The target is a bacterial ATP synthase F1 complex delta/epsilon subunit N-terminal domain-containing protein.

Target sequence: MIIKLVLPYRTILDQPVDKISAPGTEGHFQVLPRHIDVVWSLQPGIMTLTSDNLETYYAIQRGTLVKEGDTVYVSTLQAVKGESLEKLHQTLSENYQQQDEREKKANDVLVKLETDTIRRFMEIES

Starting antibody Fv, with heavy (HC) and light (LC) chains each numbered sequentially: VH: QVQLVQSGAEVKKPGASVKVSCKAFGYTFTDYYMHWVRQAPGQGLEWVGWIDPLNGQTRYAQKFQGRVTMTRDTSISTAYMELSRLRSDDTAVYYCARQGIFDSTGLDSWGQGTMVTVSS VL: DIQMTQSPSSVSASVGDRVTIACQASQYISDFLNWYQQRPGKAPQLLIYKASNLQSGVPSRFSGSGSGTDFTLTINSLQPEDFATYYCQQSYSRRLTFGGGTKLEIK

This is the structural model for those sequences.
């Protein structure tokens, strides 16, 4: 299974992965290679990537996860790789204390990212 | 500009240890994996392992497991590779190399290499 | 571990020739294959990443293709500076492996 982590204007991950644990708006969920194709909305939280029995942790913002076949696209406004889960929880707390104006701007950018991600998904299927 | 500068050549006896350093310039050291690759005289490239400078996680090639230790000092943007119980067939040039902007992409910047000679 | 087999081990060619180098993986690696050029006495340099993407500053006479297990590096219109050793390398596994190399010599 391949993960592509996409931020505004760039991709920061494009790698094999065995399992993805991600913060969905309806709860945390896991994606395995044989998982059905899916589109999920992401809330701010910790995404965990497991590969070759190594876990890596990312604090992500709002976004979208799209699984199409063997590829999972994760689009988010920001992603920060964590040294540890403890330090990453601190990063999330600090980053998500922002006022309404920043949240409004983030939503506008996120809509564009989601649209671009869905467009890529539709282009691959066509 | 991205640059990797390695420590100087080493001559060692069999059974000794060697520690090679790699100082990184021109980028955020903790954002990229650091790899070590060696090349014996007249031979091909052989991957030794990688370190994640952010958290200290490592992965080593099986043939080096138990003999190699990779560390880093983030305060001076420096990675280290220590190889113990040296044998004559460990004689090689040892390169550090940075993994590119996509974690599974190529090694886009290389150090100048450090010659390690193991002789009796 | 994933074994990488390069062929040929060496090739002689003239300036202006077209050269093709093959690389085969022992298992599926998608497009996670990279190519390196190493000139004598120098460190390797990344040439192509993800099977077909040219690294910044690499001349367009270099191209890569393939997916799965079979990959090809092509050099169109060889230049004097292209005489070097070429290595493929997979990054599908957390444990990287290199091909044995292909030495490109002047005829």
């Amino acid at each position: 299974m391949i993960i592509k982590l996409v931020l505004p204007y760039r991709t920061i991950l494009d790698q094999p992965v065995d399992k993805i644990s991600a913060p969905g708006t309806e709860g945390h969920f896991q994606v395995l290679p044989r998982h059905i194709d899916v589109v999920w909305s992401l809330q701010p939280g910790i995404m965990t990537l497991t590969s070759d029995n190594l876990e890596t942790y990312y604090a992500i913002q709002r976004g979208t996860l799209v699984k199409e076949g063997d590829t999972v696209y994760v689009s988010t406004l920001q992603a920060v790789k964590g040294e540890s889960l403890e330090k990453l929880h601190q990063t999330l707390s600090e980053n998500y204390q922002q006022q309404d104006e920043r949240e409004k701007k983030a939503n506008d950018v996120l809509v564009k990212l989601e649209t671009d991600t869905i467009r890529r998904f539709m282009e691959i299927e066509s | 500009q991205v640059q990797l500068v390695q420590s100087g050549a080493e001559v060692k006896k069999p059974g000794a240890s060697v520690k090679v350093s790699c100082k990184a310039f021109g980028y955020t050291f903790t954002d990229y994996y650091m790899h070590w690759v060696r090349q014996a005289p007249g031979q091909g490239l052989e991957w030794v392992g990688w370190i994640d400078p952010l958290n200290g996680q490592t992965r080593y090639a099986q043939k080096f497991q138990g003999r190699v230790t990779m560390t880093r000092d983030t305060s001076i943007s420096t990675a280290y590779m220590e190889l113990s119980r040296l044998r004559s067939d460990d004689t090689a040039v040892y390169y550090c190399a940075r993994q590119g902007i996509f974690d599974s992409t190529g090694l886009d910047s290389w150090g100048q290499g450090t010659m390690v000679t193991v002789s009796s | 571990d994933i074994q990488m087999t390069q062929s040929p081990s060496s090739v002689s060619a003239s300036v202006g020739d077209r050269v093709t180098i093959a690389c085969q993986a022992s298992q599926y690696i998608s497009d996670f294959l990279n190519w390196y050029q190493q000139r004598p006495g120098k460190a390797p340099q990344l040439l192509i990443y993800k099977a077909s993407n040219l690294q910044s500053g690499v001349p367009s006479r270099f191209s890569g293709s393939g997916s799965g297990t079979d990959f090809t590096l092509t050099i169109n219109s060889l230049q004097p500076e292209d005489f070097a050793t070429y290595y493929c390398q997979q990054s599908y596994s957390r444990r990287l492996t290199f091909g044995g190399g292909t030495k490109l010599e002047i005829k």

Every structure and binding outcome here is a computed prediction, and none comes from an assay.

We begin with HC F102→E/S104→T, both in CDR-H3, and the pair is predicted to be neutral. The phenylalanine rests against target T11 and I12, whereas the glutamate forms a salt bridge with target R10. At HC 104, a faint touch on target D14 disappears. The charge pair may simply offset the lost packing, and the starting design remains our reference, the best so far.

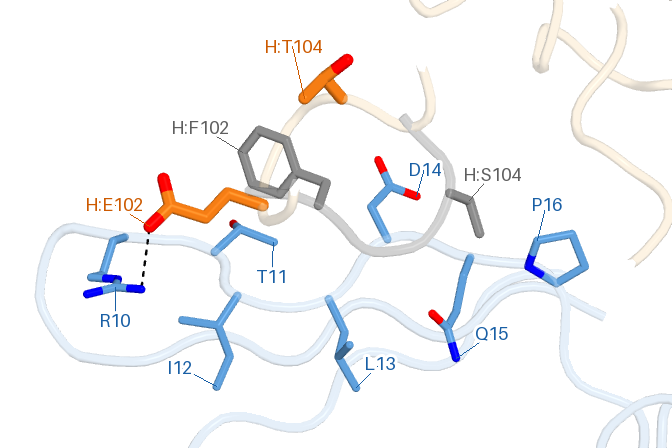
HC F102→E/S104→T beside target R10 to P16, with old side chains in gray, new ones in orange and target residues in blue. In every panel, a dashed line is a polar contact in that particular model; the text follows the consensus of the predictions, so the two can differ.

Round two, HC Q57→K/F102→W with LC F32→M, comes out far behind in the prediction. In the reference, HC Q57 in CDR-H2 hydrogen-bonds to the backbone of target E55, and LC F32 in CDR-L1 lies across target I2, D14, Q15 and P16. The variant cannot be placed reliably, so we can only suspect that disturbing these contacts is costly.

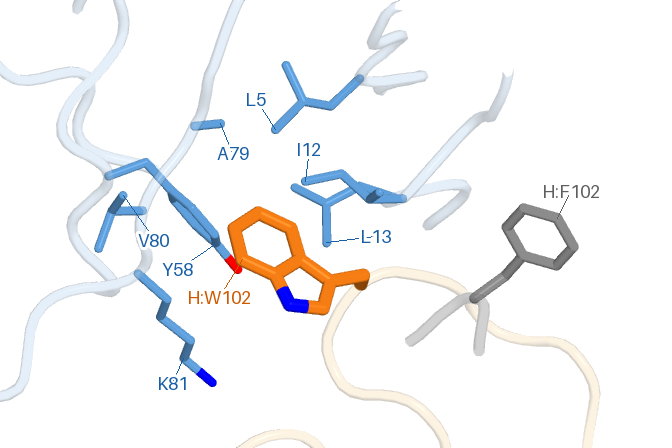
HC F102→W laid onto the reference pose, near target I12, L13, Y58 and K81.

With HC F102→D/D103→Q/L107→M, all in CDR-H3, predicted binding is improved, and this becomes the reference. HC D102 only grazes target I12, L13 and D14, but HC Q103 now settles against target Q15, which the old aspartate hardly reached. HC 107 makes no lasting contact in either form. A neutral amide may suit this strand better at HC 103, though we cannot separate the three substitutions.

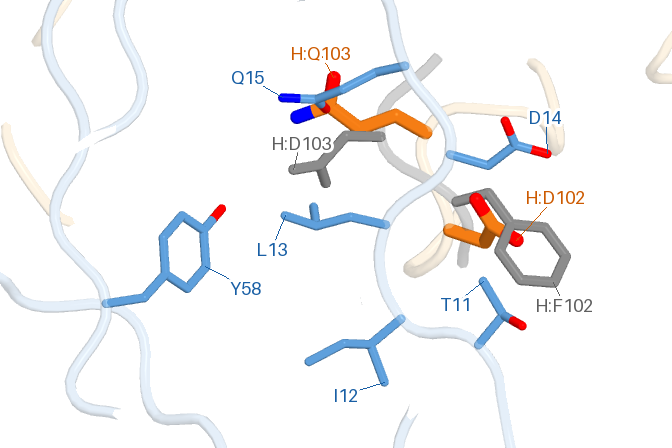
HC F102→D/D103→Q alongside target T11 to Q15 and Y58.

Next comes HC S104→D with LC F32→I/R94→Y, and predicted binding is sharply reduced. This removes the LC F32 ring and a CDR-L3 arginine that hydrogen-bonds to target S51 and leans on target D52. It also puts an acid at a position near target D14. Any of these could hurt, but there is no trustworthy pose to consult.

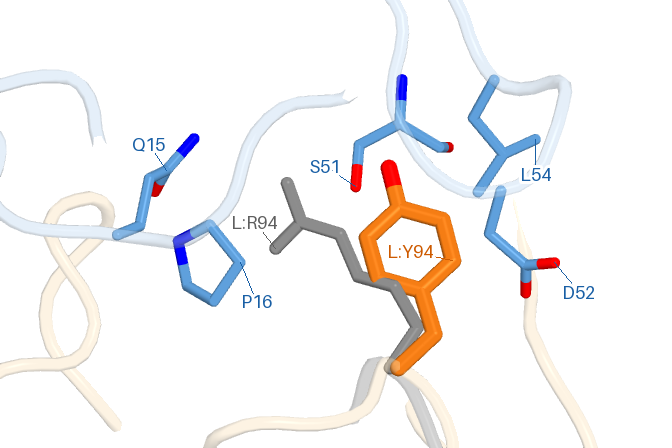
LC R94→Y superimposed on the reference pose, near target P16, S51 and D52.

In round five, HC L54→G/Q57→N/Q103→Y is predicted to be deleterious. The leucine in CDR-H2 covers target K81, G82 and E83, while glycine scarcely reaches E83. The shorter amide at HC 57 loses the hydrogen bond to target E55. HC Y103 still meets target Q15, and HC D102 gains a backbone hydrogen bond with target D14, but apparently that cannot repay the losses in CDR-H2.

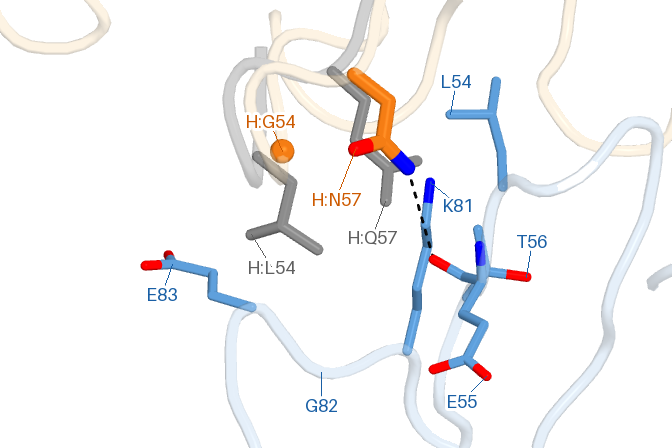
HC L54→G/Q57→N with target L54 to T56 and K81 to E83.

HC Y33→L/L54→F/D102→E/Q103→I comes out behind in the prediction. Phenylalanine at HC 54 keeps the leucine's contacts, so the trouble probably lies elsewhere. The longer HC E102 brings its negative charge close to target D14, and HC I103 only brushes target Q15. HC 33 in CDR-H1 also loses a faint contact with target K81, and LC F32 no longer rests on target D14.

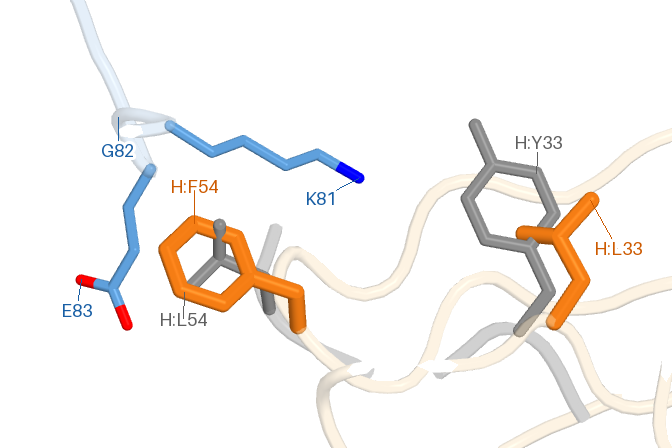
HC Y33→L/L54→F near target K81, G82 and E83.

Round seven combines HC Q57→N/I101→Y/Q103→R with LC D31→S, and predicted binding is greatly reduced. Yet several contacts appear: HC Y101 lies against target K81, HC R103 hydrogen-bonds to the backbone of target P16, and HC S104 pairs backbones with target D14. LC 31 stays out of contact. On the other side, HC N57 loses the bond to target E55, and HC R59 loses its salt bridge with target D52. Those losses may outweigh the gains, though the contacts do not clearly explain so large a drop.

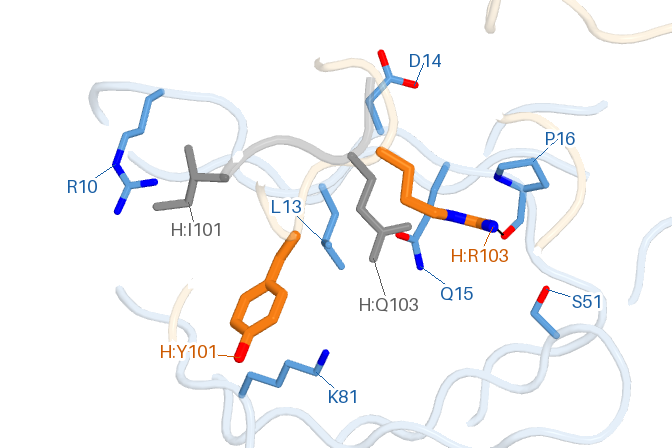
HC I101→Y/Q103→R with target D14, Q15, P16 and K81.

Now take HC L54→Y/R59→S/D102→L/S104→Y, which is predicted to be strongly deleterious. HC R59 in CDR-H2 holds target D52 by both side chain and backbone, and also lies against target L54. Serine has neither the reach nor the charge for that. It is a plausible cause, but three other substitutions come with it, and the variant's placement is uncertain.

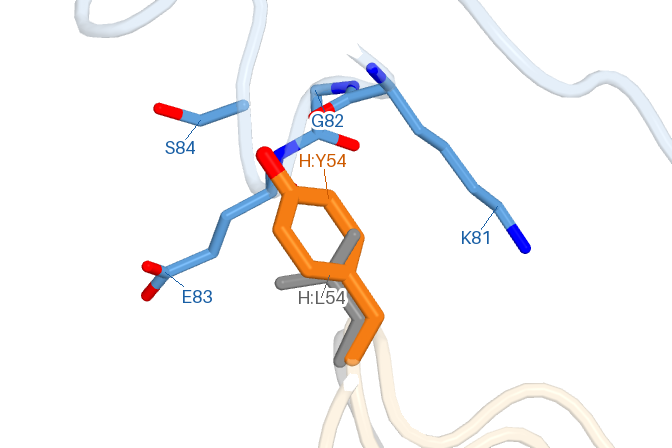
HC L54→Y overlaid on the reference pose, beside target K81 to S84.

Round nine, HC Q103→S with LC K50→H/R94→Y, falls far behind in the prediction. LC K50 in CDR-L2 forms a salt bridge with target D14, despite sitting near target K4, and a mostly uncharged histidine would probably give that up. The side chains that meet target Q15 and S51 are replaced too. No dependable pose emerges to show which matters most.

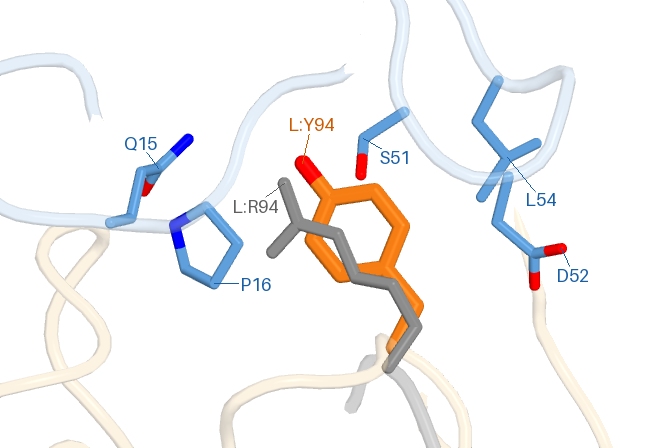
LC R94→Y with target Q15, P16, S51, D52 and L54.

For HC S104→K with LC F32→Y/K50→Y, predicted binding is reduced. All three positions border target D14. HC K104 presses against it, and LC Y32 hydrogen-bonds to it while keeping the ring's other contacts, but LC Y50 barely reaches it. The new contacts seem a poor exchange for the lost salt bridge.

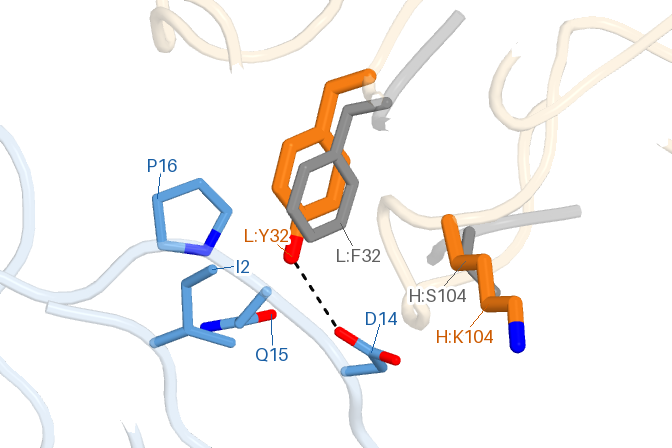
HC S104→K and LC F32→Y around target I2, D14, Q15 and P16.

In round eleven we have HC Q57→R/Q103→Y with LC F32→W/R94→N, a set predicted to be highly deleterious. The old residues meet target E55, Q15, P16 and S51, among others, and the new ones cannot be located with confidence. Tryptophan may be too bulky where phenylalanine fits, but nothing isolates that effect.

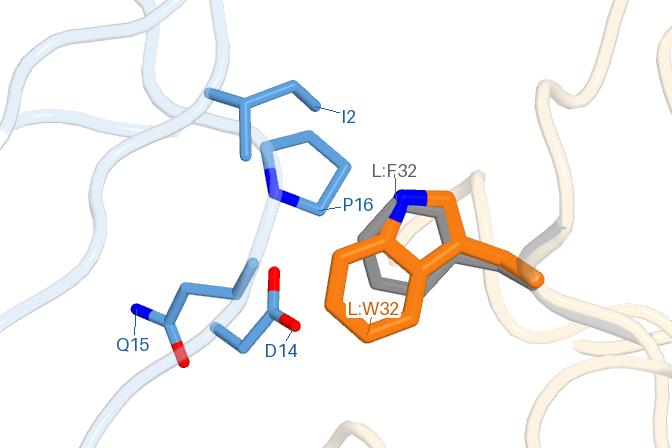
LC F32→W placed on the reference pose, against target I2, D14, Q15 and P16.

Round twelve brings HC D52→K/R59→S/S104→E, and predicted binding is much reduced. In the reference, HC D52 pairs with target K81 and HC R59 with target D52. The substitutions reverse one charge, erase the other and add an acid near target D14. Mismatched charge is a natural inference, although we have no reliable structure to confirm it.

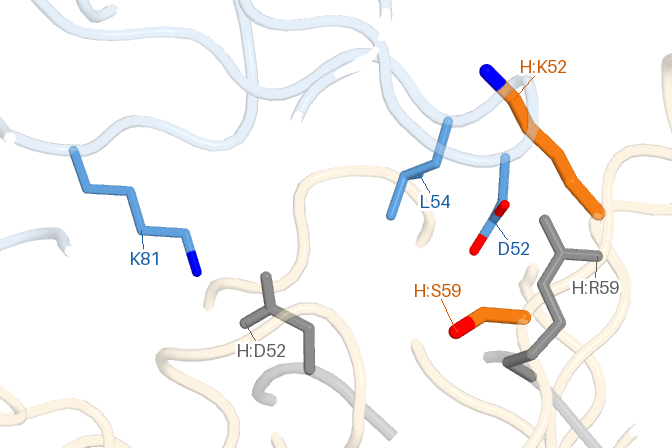
HC D52→K/R59→S with target D52, L54 and K81.

We turn to HC P53→L/I101→F, which comes out ahead in the prediction and becomes the reference. The isoleucine only skims target I12, whereas HC F101 lies against target K81, and an aromatic face is a good partner for a lysine. Nearby, HC D102 closes on target I12 and HC S104 gains a backbone hydrogen bond with target D14. HC 53 has no steady contact, but losing proline could alter CDR-H2. Tyrosine at HC 101 came with similar contacts in round seven, so its hydroxyl or its companion substitutions may explain that different outcome.

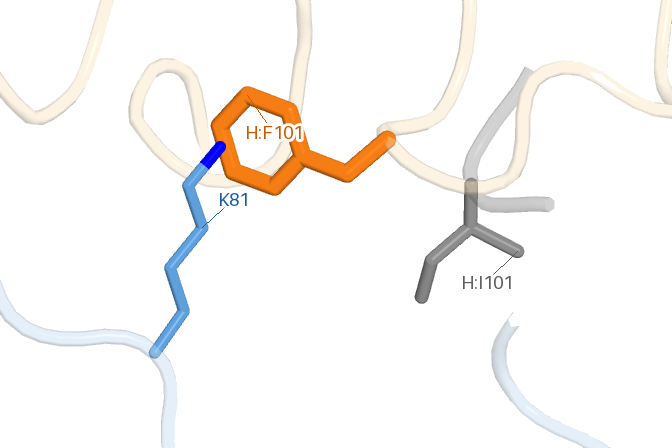
HC I101→F beside target K81, with the earlier binder laid onto the new pose.

Round fourteen, HC G100→I with LC D31→S/S91→N/L96→P, is predicted to be beneficial, and we carry all four forward. None of these CDR positions holds a steady target contact, before or after. Around them, HC Q103 gains packing on target P16, HC D102 loses packing on target I12 and D14, and LC R94 loses its hydrogen bond to target S51. The contacts do not explain the gain, and a change in loop shape or stiffness is only a possibility.

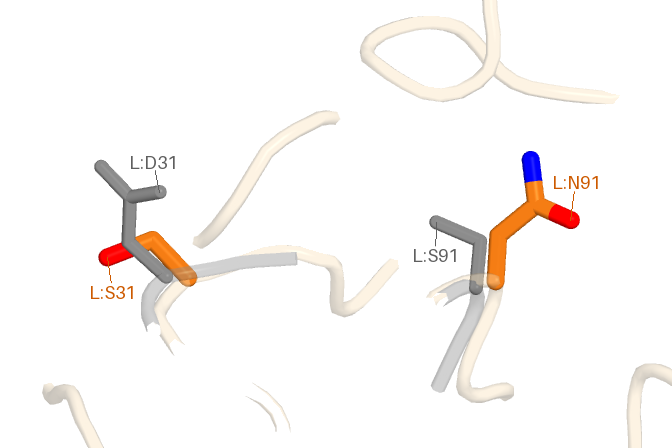
LC D31→S/S91→N, with no target residue near enough to be drawn.

With HC Q57→N/S104→A, predicted binding is reduced. Both new residues keep the old contacts, including the hydrogen bonds to the backbones of target E55 and D14. Elsewhere, the backbone of HC Q103 loses a hydrogen bond to target Q15, while LC R94 regains one to target S51. A subtle shift in fit may be responsible, but the cause is unclear.

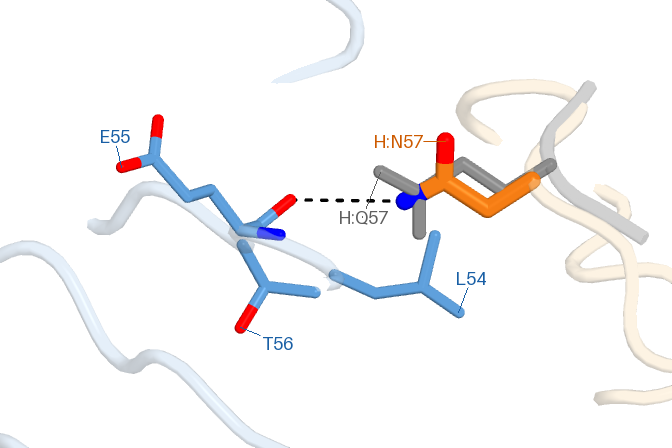
HC Q57→N next to target L54, E55 and T56.

HC N55→Q with LC F32→Q/K50→H/Y92→K comes out far behind in the prediction. Gone are the two LC rings that rest on target P16 and the lysine that pairs with target D14, and the HC side chain touching target E83 is lengthened. The variant has no reliable pose, though stripping so much from the LC face is a likely explanation.

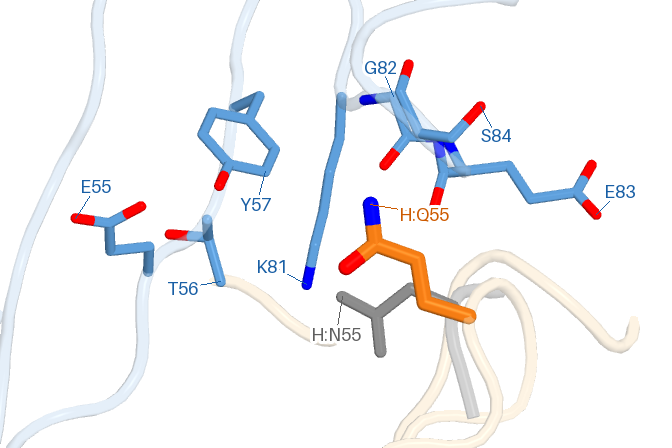
HC N55→Q set onto the reference pose, near target E55 to Y57 and K81 to S84.

The best design is therefore the one from round fourteen, with predicted binding greatly improved over the start and a confidently modelled interface. It carries HC P53→L/G100→I/I101→F/F102→D/D103→Q/L107→M and LC D31→S/S91→N/L96→P.

Final sequence: VH: QVQLVQSGAEVKKPGASVKVSCKAFGYTFTDYYMHWVRQAPGQGLEWVGWIDLLNGQTRYAQKFQGRVTMTRDTSISTAYMELSRLRSDDTAVYYCARQIFDQSTGMDSWGQGTMVTVSS VL: DIQMTQSPSSVSASVGDRVTIACQASQYISSFLNWYQQRPGKAPQLLIYKASNLQSGVPSRFSGSGSGTDFTLTINSLQPEDFATYYCQQNYSRRPTFGGGTKLEIK

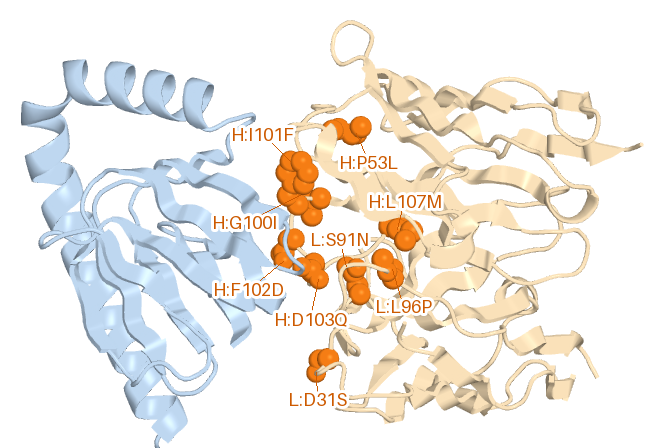
The whole final complex, with the target in pale blue, the binder in pale orange and side chains that differ from the start as orange spheres.

So what does this target want? The predictions favor three matched charges: HC D52 for target K81, HC R59 for target D52, and LC K50 for target D14. Around these they favor aromatic and nonpolar packing, with HC L54 and F101 at target K81, HC W50 on target L54, and LC F32 and Y92 at target P16. LC R94 adds a long side chain against target D52.

Along the target's strands, the predictions favor polar residues of the appropriate length. Glutamine at HC 57 reaches the backbone of target E55, and every variant with asparagine there falls behind. HC D102, Q103 and S104 follow target L13 to P16, with hydrogen bonds that rely largely on backbone atoms. Loop positions that make no steady contact are also worth varying.

The predictions disfavor designs that remove or reverse the paired charges, replace LC F32 or R94, shrink HC L54 to glycine, or push an acid up against the side chain of target D14. Because every substitution comes in a group, each of these preferences remains an inference about the individual position.